The binder, a two-helix minibinder, covers a surface of the Streptomyces DUF4326 domain-containing protein where helices meet loops, and where aromatic and aliphatic side chains lie among charged ones. Every structure and binding effect described here is computed rather than measured.

The target sequence is: MTHTPRRIKRERTPGWRLVNATTNPLGAVIVDRSSRYGNPFTIALAQELGYEQPREAAIGAFDTWLDGNRDMWQSDEGDRRRERILSSLHLLRGRDLACTCDEDDACHADVLIRRANAPDADEWAARVRARVDRQRATAGLPPLAAATAGADNGGGQ

The starting binder is: MEGVADLSALEDINNFGDGIKRKYRRLKRKKRRLAAAGEALSPEEEAEYERLRRQYRRVKELRRKAQ

Each mutant is made from the template, meaning the best design so far, and its swaps are carried forward only if it becomes the new template. Swaps always name binder residues.

What does N15Y/G19V do? In helix 1, N15 touches target F41 and W73 and hydrogen-bonds to W73 and the P40 backbone, while G19 shares a backbone hydrogen bond with target D71.

The pair is predicted to impair binding. The mutant cannot be placed reliably on the target. Both positions lie near target backbone, so either larger side chain may lack room.

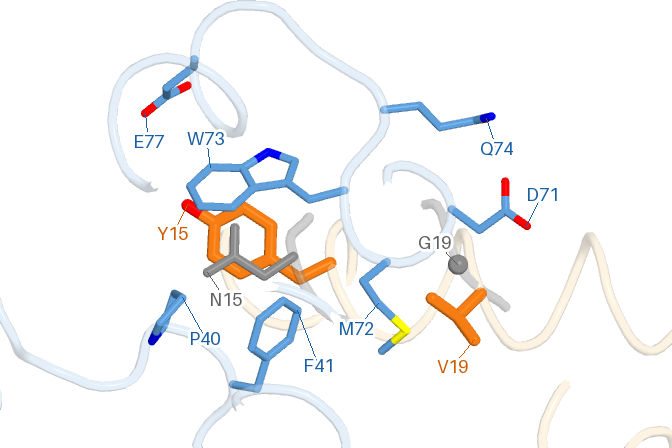
N15Y/G19V, with old side chains gray and new ones orange, near target P40, F41, D71 and W73 in blue. Here and below, any dashes link polar atoms that lie close in one sampled model; the text follows the consensus of the predictions, so the two can differ.

Does E2D matter? E2 sits in a binder loop and has no lasting contact with the target.

Predicted affinity is essentially unchanged. D2 also finds no steady partner, as seems natural for a conservative swap outside the interface. Elsewhere, binder L7 and D18 gain contacts with target L45 and Q74, and binder D12 loses target T42.

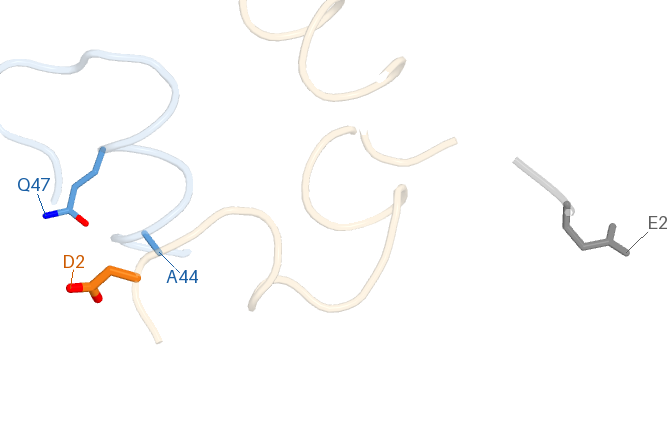
E2D near target A44 and Q47, with the old binder overlaid on the new pose.

How does R22E/L62F fare? R22 in helix 1 lies against target D71 and Q74, with a salt bridge to the former and a hydrogen bond to the latter. L62 in helix 2 grazes target L45, E48 and L49.

These swaps are expected to reduce affinity, and no dependable binding arrangement emerges. E22 might repel target D71, or F62 might crowd its neighbors.

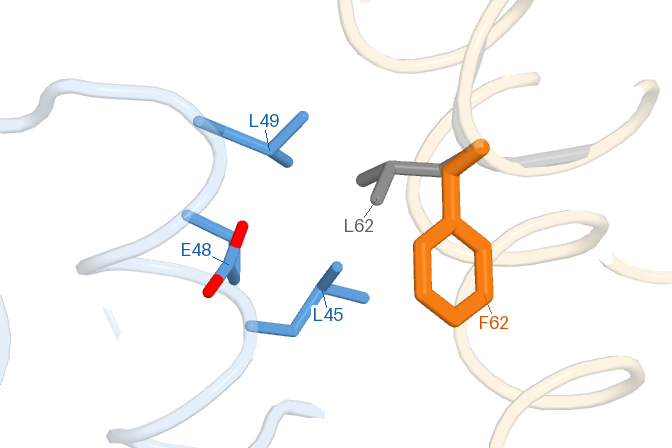
L62F near target L45, E48 and L49, with the mutant overlaid on the earlier pose.

What follows from N15A/R51K? N15 has its hydrogen bonds and packing at target P40, F41 and W73, whereas R51 in helix 2 has no consistent partner.

The combination is computed to be favorable and becomes the template. A15 nestles against the same target residues without hydrogen bonds, K51 brushes target Y51, and binder Q55 gains packing with target L49. A methyl group may suit this largely nonpolar spot better than an amide that must shed water, though neither swap is tested alone.

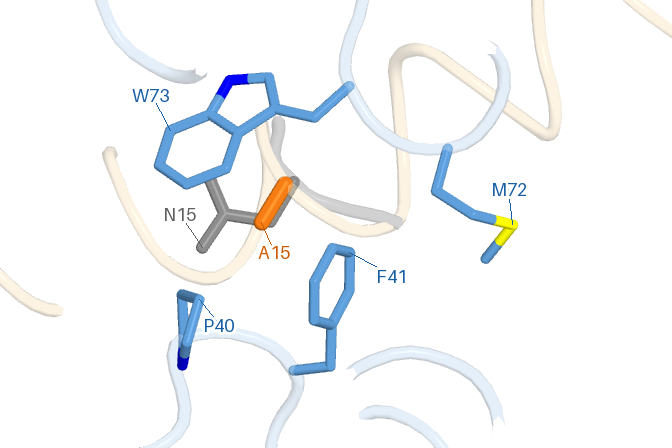
N15A beside target P40, F41, M72 and W73.

What is the effect of R22L, which replaces the arginine that forms a salt bridge with target D71 and a hydrogen bond with target Q74?

It is expected to enhance affinity, and L22 joins the template. Leucine rests against both residues without those polar bonds. Binder D18 gains a backbone hydrogen bond to target Q74, while binder G19 loses one to target M72. Exposed salt bridges often yield little net energy, so a less flexible side chain that preserves the packing may be the better trade.

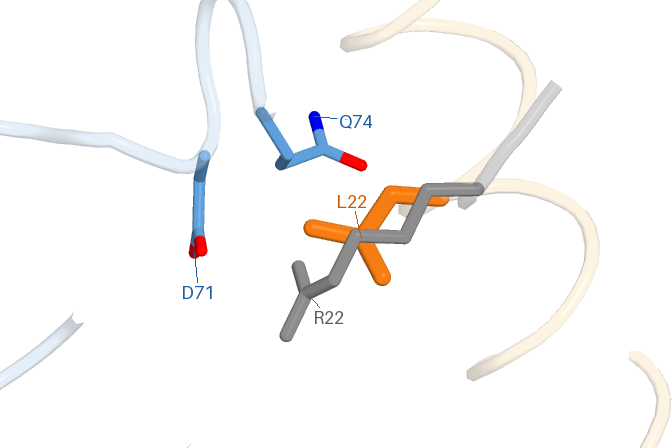
R22L beside target D71 and Q74.

How does D18Q/L22N compare? In helix 1, D18 contacts target W73 and makes the backbone hydrogen bond to Q74, and L22 leans on target D71 and Q74.

This mutant is expected to hurt binding. Q18 keeps W73 but loses the hydrogen bond, N22 trades its packing for a hydrogen bond to Q74, and binder F16 loses target A58. Reduced packing is a plausible cause, but either swap could be responsible.

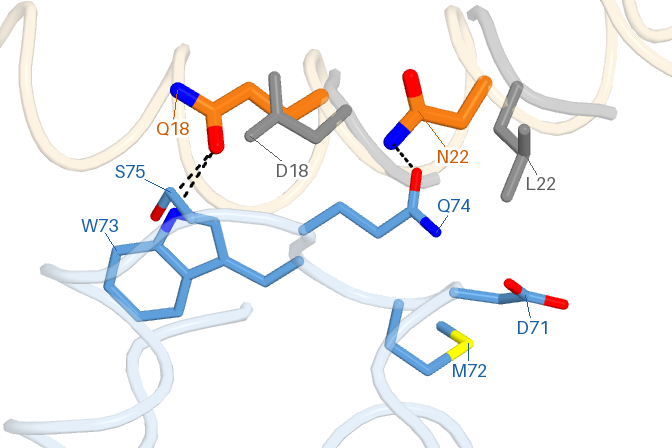
D18Q/L22N near target D71, W73 and Q74.

What about two lysines, L22K/R58K? L22 covers target D71 and Q74, while R58 in helix 2 forms a salt bridge with target E48 and lies against L49.

The computed effect is unfavorable. K22 touches D71 and pairs with its charge but loses Q74, and K58 retains both of the arginine's partners. Salt bridges alone apparently do not replace what leucine, arginine or both provide.

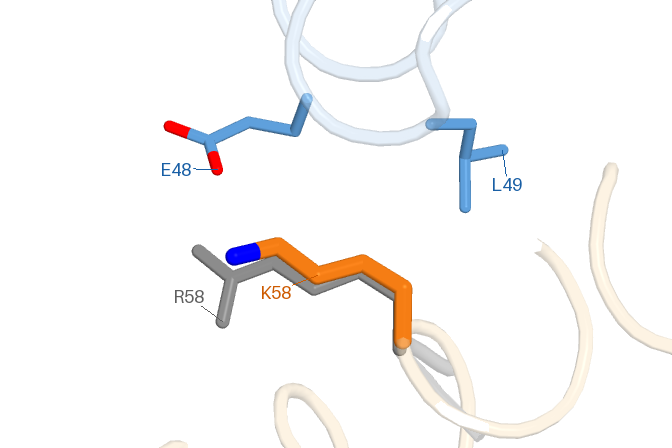
R58K beside target E48 and L49.

Where does G19P/L22E lead? G19 now only skims target D71, M72 and Q74, one helical turn from where L22 meets D71 and Q74.

It is predicted to impair binding severely. P19 contacts target M72, and E22 hardly reaches Q74. Binder A15, F16 and D18 lose contacts with target P40, A61 and Q74, respectively, although binder I20, V59 and L62 gain others. Proline may distort helix 1, and glutamate brings a like charge near target D71.

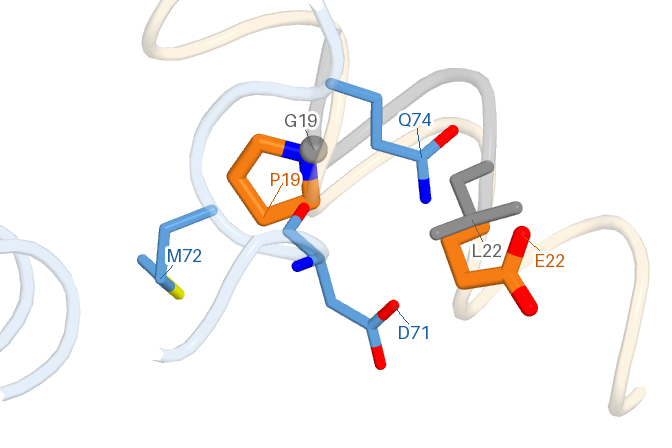
G19P/L22E near target D71, M72 and Q74.

What happens with L22A alone, which shortens the side chain lying across target D71 and Q74?

The swap is expected to reduce affinity. A22 makes only glancing contact with Q74, and binder D18 loses its hydrogen bond there, though binder L7 picks up target L45. Since alanine suits helices well, the likely problem is insufficient reach.

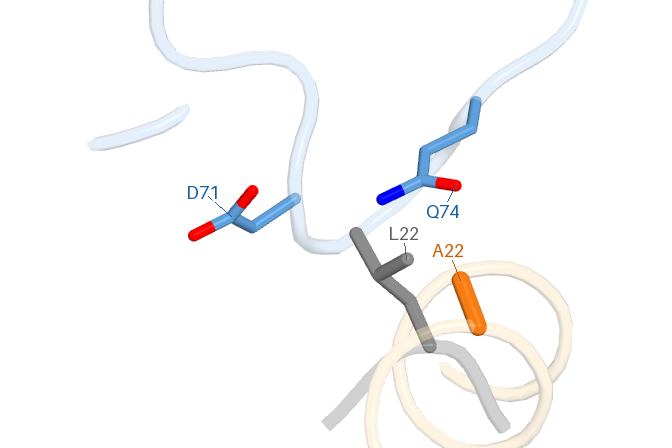
L22A beside target D71 and Q74.

How does the interface respond to F16Q? F16 in helix 1 sits among target F41, L45, A46, L49, Y51, A58 and A61.

Glutamine is computed to be highly unfavorable, leaving the binder's placement uncertain. The phenyl ring probably anchors the binder in this hydrophobic pocket, which a polar amide would fill poorly.

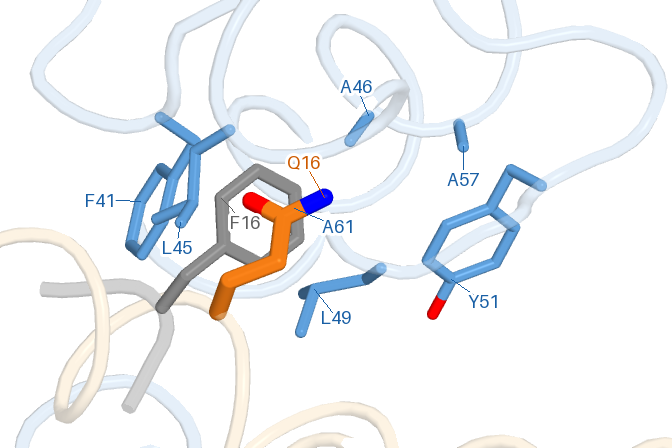
F16Q among target F41, L45, L49, Y51 and A61.

What does D18F/K23F bring to helix 1? D18 engages target W73 and Q74, and K23 lightly touches target M72.

The pair is expected to hurt binding greatly. With no trustworthy model of the complex, contacts cannot explain why or say which ring is responsible.

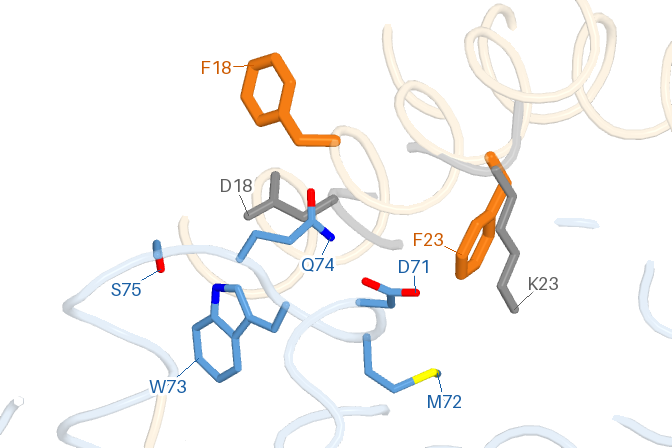
D18F/K23F near target M72, W73 and Q74, with the mutant overlaid on the earlier pose.

And L22F, which puts a ring where leucine meets target D71 and Q74?

The computed effect is neutral, so the template keeps leucine. F22 contacts the same residues. Binder D18 exchanges its hydrogen bond to target Q74 for one to W73, binder Q55 gains one to target Y51, and binder E11 loses target E77. Position 22 seems to need a sizable nonpolar side chain more than a particular shape.

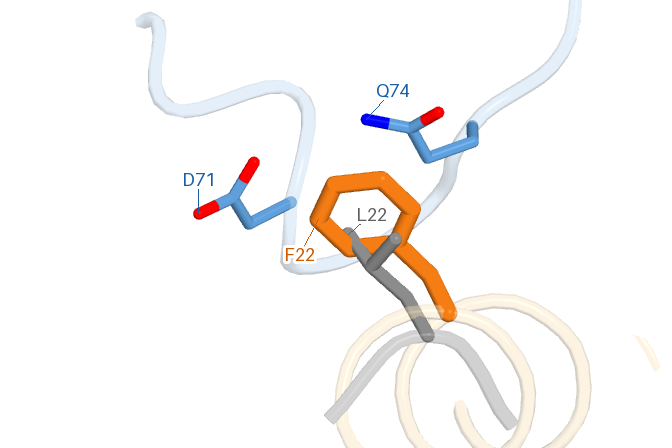
L22F beside target D71 and Q74.

What comes of D18L, given that the aspartate lies against target W73 and has a backbone hydrogen bond to target Q74?

Binding is predicted to stay about the same, and D18 remains. L18 keeps the W73 contact without the hydrogen bond, and binder E11 loses target E77. Neither the charge nor that bond appears essential.

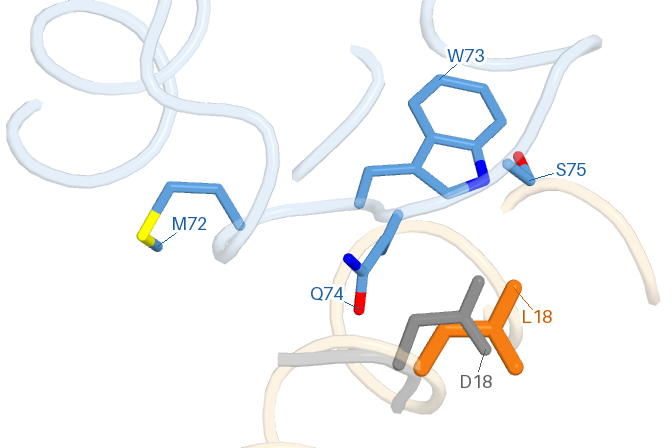
D18L near target M72, W73, Q74 and S75.

How does A15Q/D18Y turn out? A15 fits against target P40, F41 and W73, and D18 adjoins target W73 and Q74.

Together the swaps are expected to reduce affinity sharply, and the binder finds no well-defined position. Two larger side chains may overcrowd the area around W73, although their separate effects are unknown.

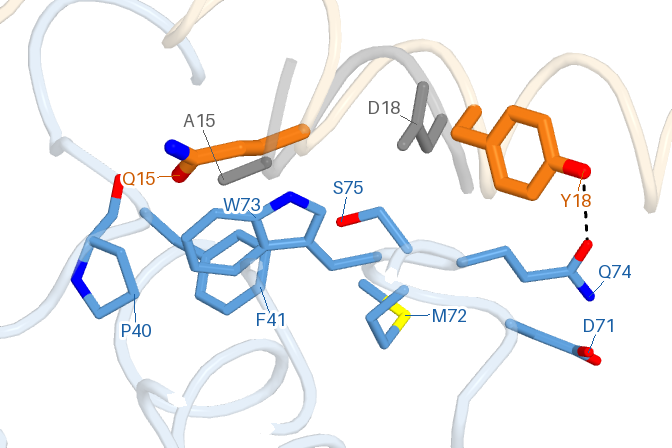
A15Q/D18Y near target P40, F41, W73 and Q74.

What if the only swap is A15P, at that same contact with target P40, F41 and W73?

Proline is predicted to impair binding strongly, with no reliable complex to inspect. Although compact and nonpolar, it lacks a backbone amide hydrogen and probably disrupts the helix right beside binder F16.

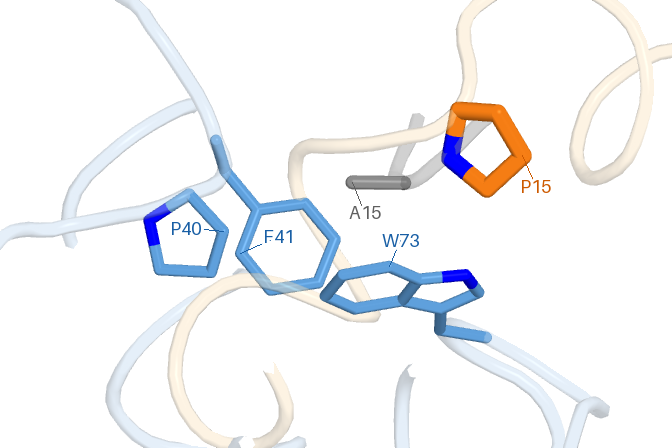
A15P near target P40, F41 and W73, with the mutant overlaid on the earlier pose.

Does N14V make a difference? N14 in helix 1 has only marginal contact with target W73.

Valine is computed to be unfavorable. Its contact with W73 is just as marginal, so the interface offers no clear explanation.

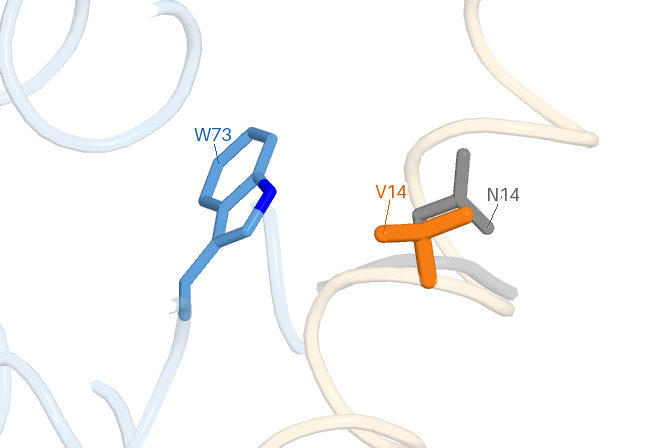
N14V beside target W73.

What results from F16H/Q55F? F16 occupies the hydrophobic pocket, while Q55 in helix 2 touches target L49 and Y51 and hydrogen-bonds to the L49 backbone.

These swaps are expected to hurt badly, and the mutant's docking is unresolved. Histidine may be too polar for the pocket, consistent with F16Q, and phenylalanine cannot make the side-chain hydrogen bond of Q55. Either could contribute.

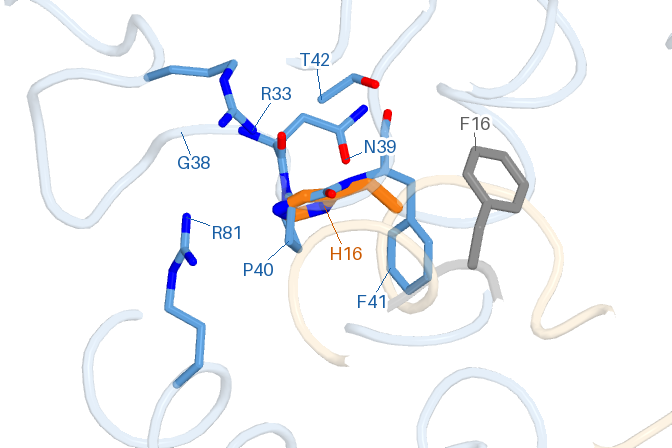
F16H with target R33, P40, F41 and T42, the mutant overlaid on the earlier pose.

How does R58N play out, where arginine pairs with target E48 and lies along target L49?

It is expected to reduce affinity substantially. N58 scarcely reaches either residue. Asparagine is short and neutral, so the loss probably reflects both the missing salt bridge and the missing packing.

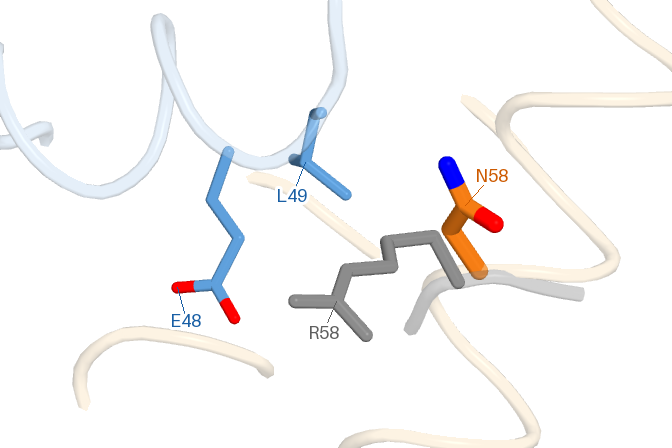
R58N beside target E48 and L49.

What does D12A do? In the current template, D12 in helix 1 forms a salt bridge with target R33 and touches T42.

The swap is predicted to improve binding and enters the template. A12 merely brushes target L45, but binder L7 now settles against target W73, E77 and R81, while binder L22 loses target Q74. Alanine may stabilize the helix or let the nearby loop lie closer, outweighing the lost salt bridge.

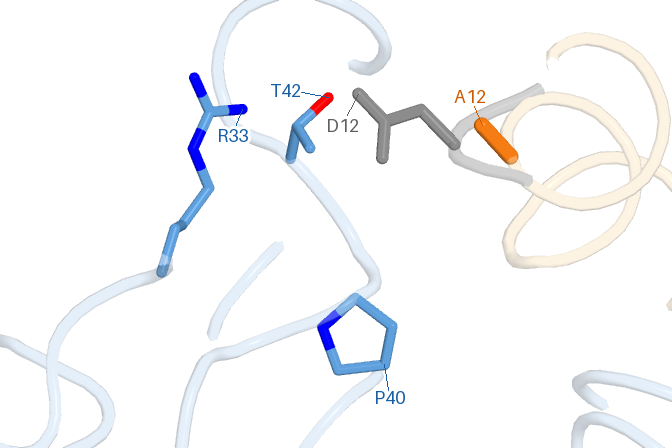
D12A near target R33, P40 and T42.

The best design overall carries D12A/N15A/R22L/R51K. It is predicted to bind far better than the starting binder, and its interface is modelled with confidence. Its sequence is: MEGVADLSALEAINAFGDGIKLKYRRLKRKKRRLAAAGEALSPEEEAEYEKLRRQYRRVKELRRKAQ

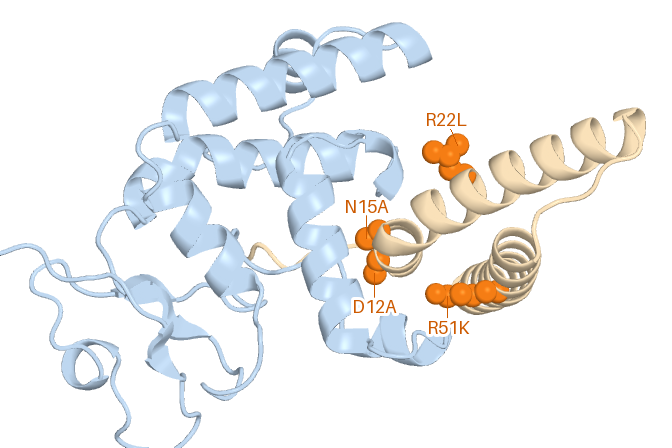
The final complex, with the target pale blue, the binder pale orange and side chains that differ from the start as orange spheres.

Against this target, the predictions favor an unbroken helix that sets binder F16 into the pocket around target F41, L45, L49 and Y51, with binder I20 also covering L49. They favor alanine at position 15 against target P40, F41 and W73, alanine at 12, and leucine or phenylalanine at 22 against target D71. Glycine stays at 19, close to the target backbone, though its replacements appear only in double mutants. Position 18 accepts aspartate or leucine beside target W73.

Around this core, the predictions favor the long, positive R58 at target E48 and L49. The best model also has binder Q55 bonded to the target L49 backbone, binder R26 paired with target D71, and binder L7 and E11 around target W73 and E77. They disfavor polar residues at 16, proline within helix 1, valine at 14 and short side chains at 22 or 58. On the evidence of paired swaps only, they also disfavor bulky residues at 15 and aromatic rings at 18.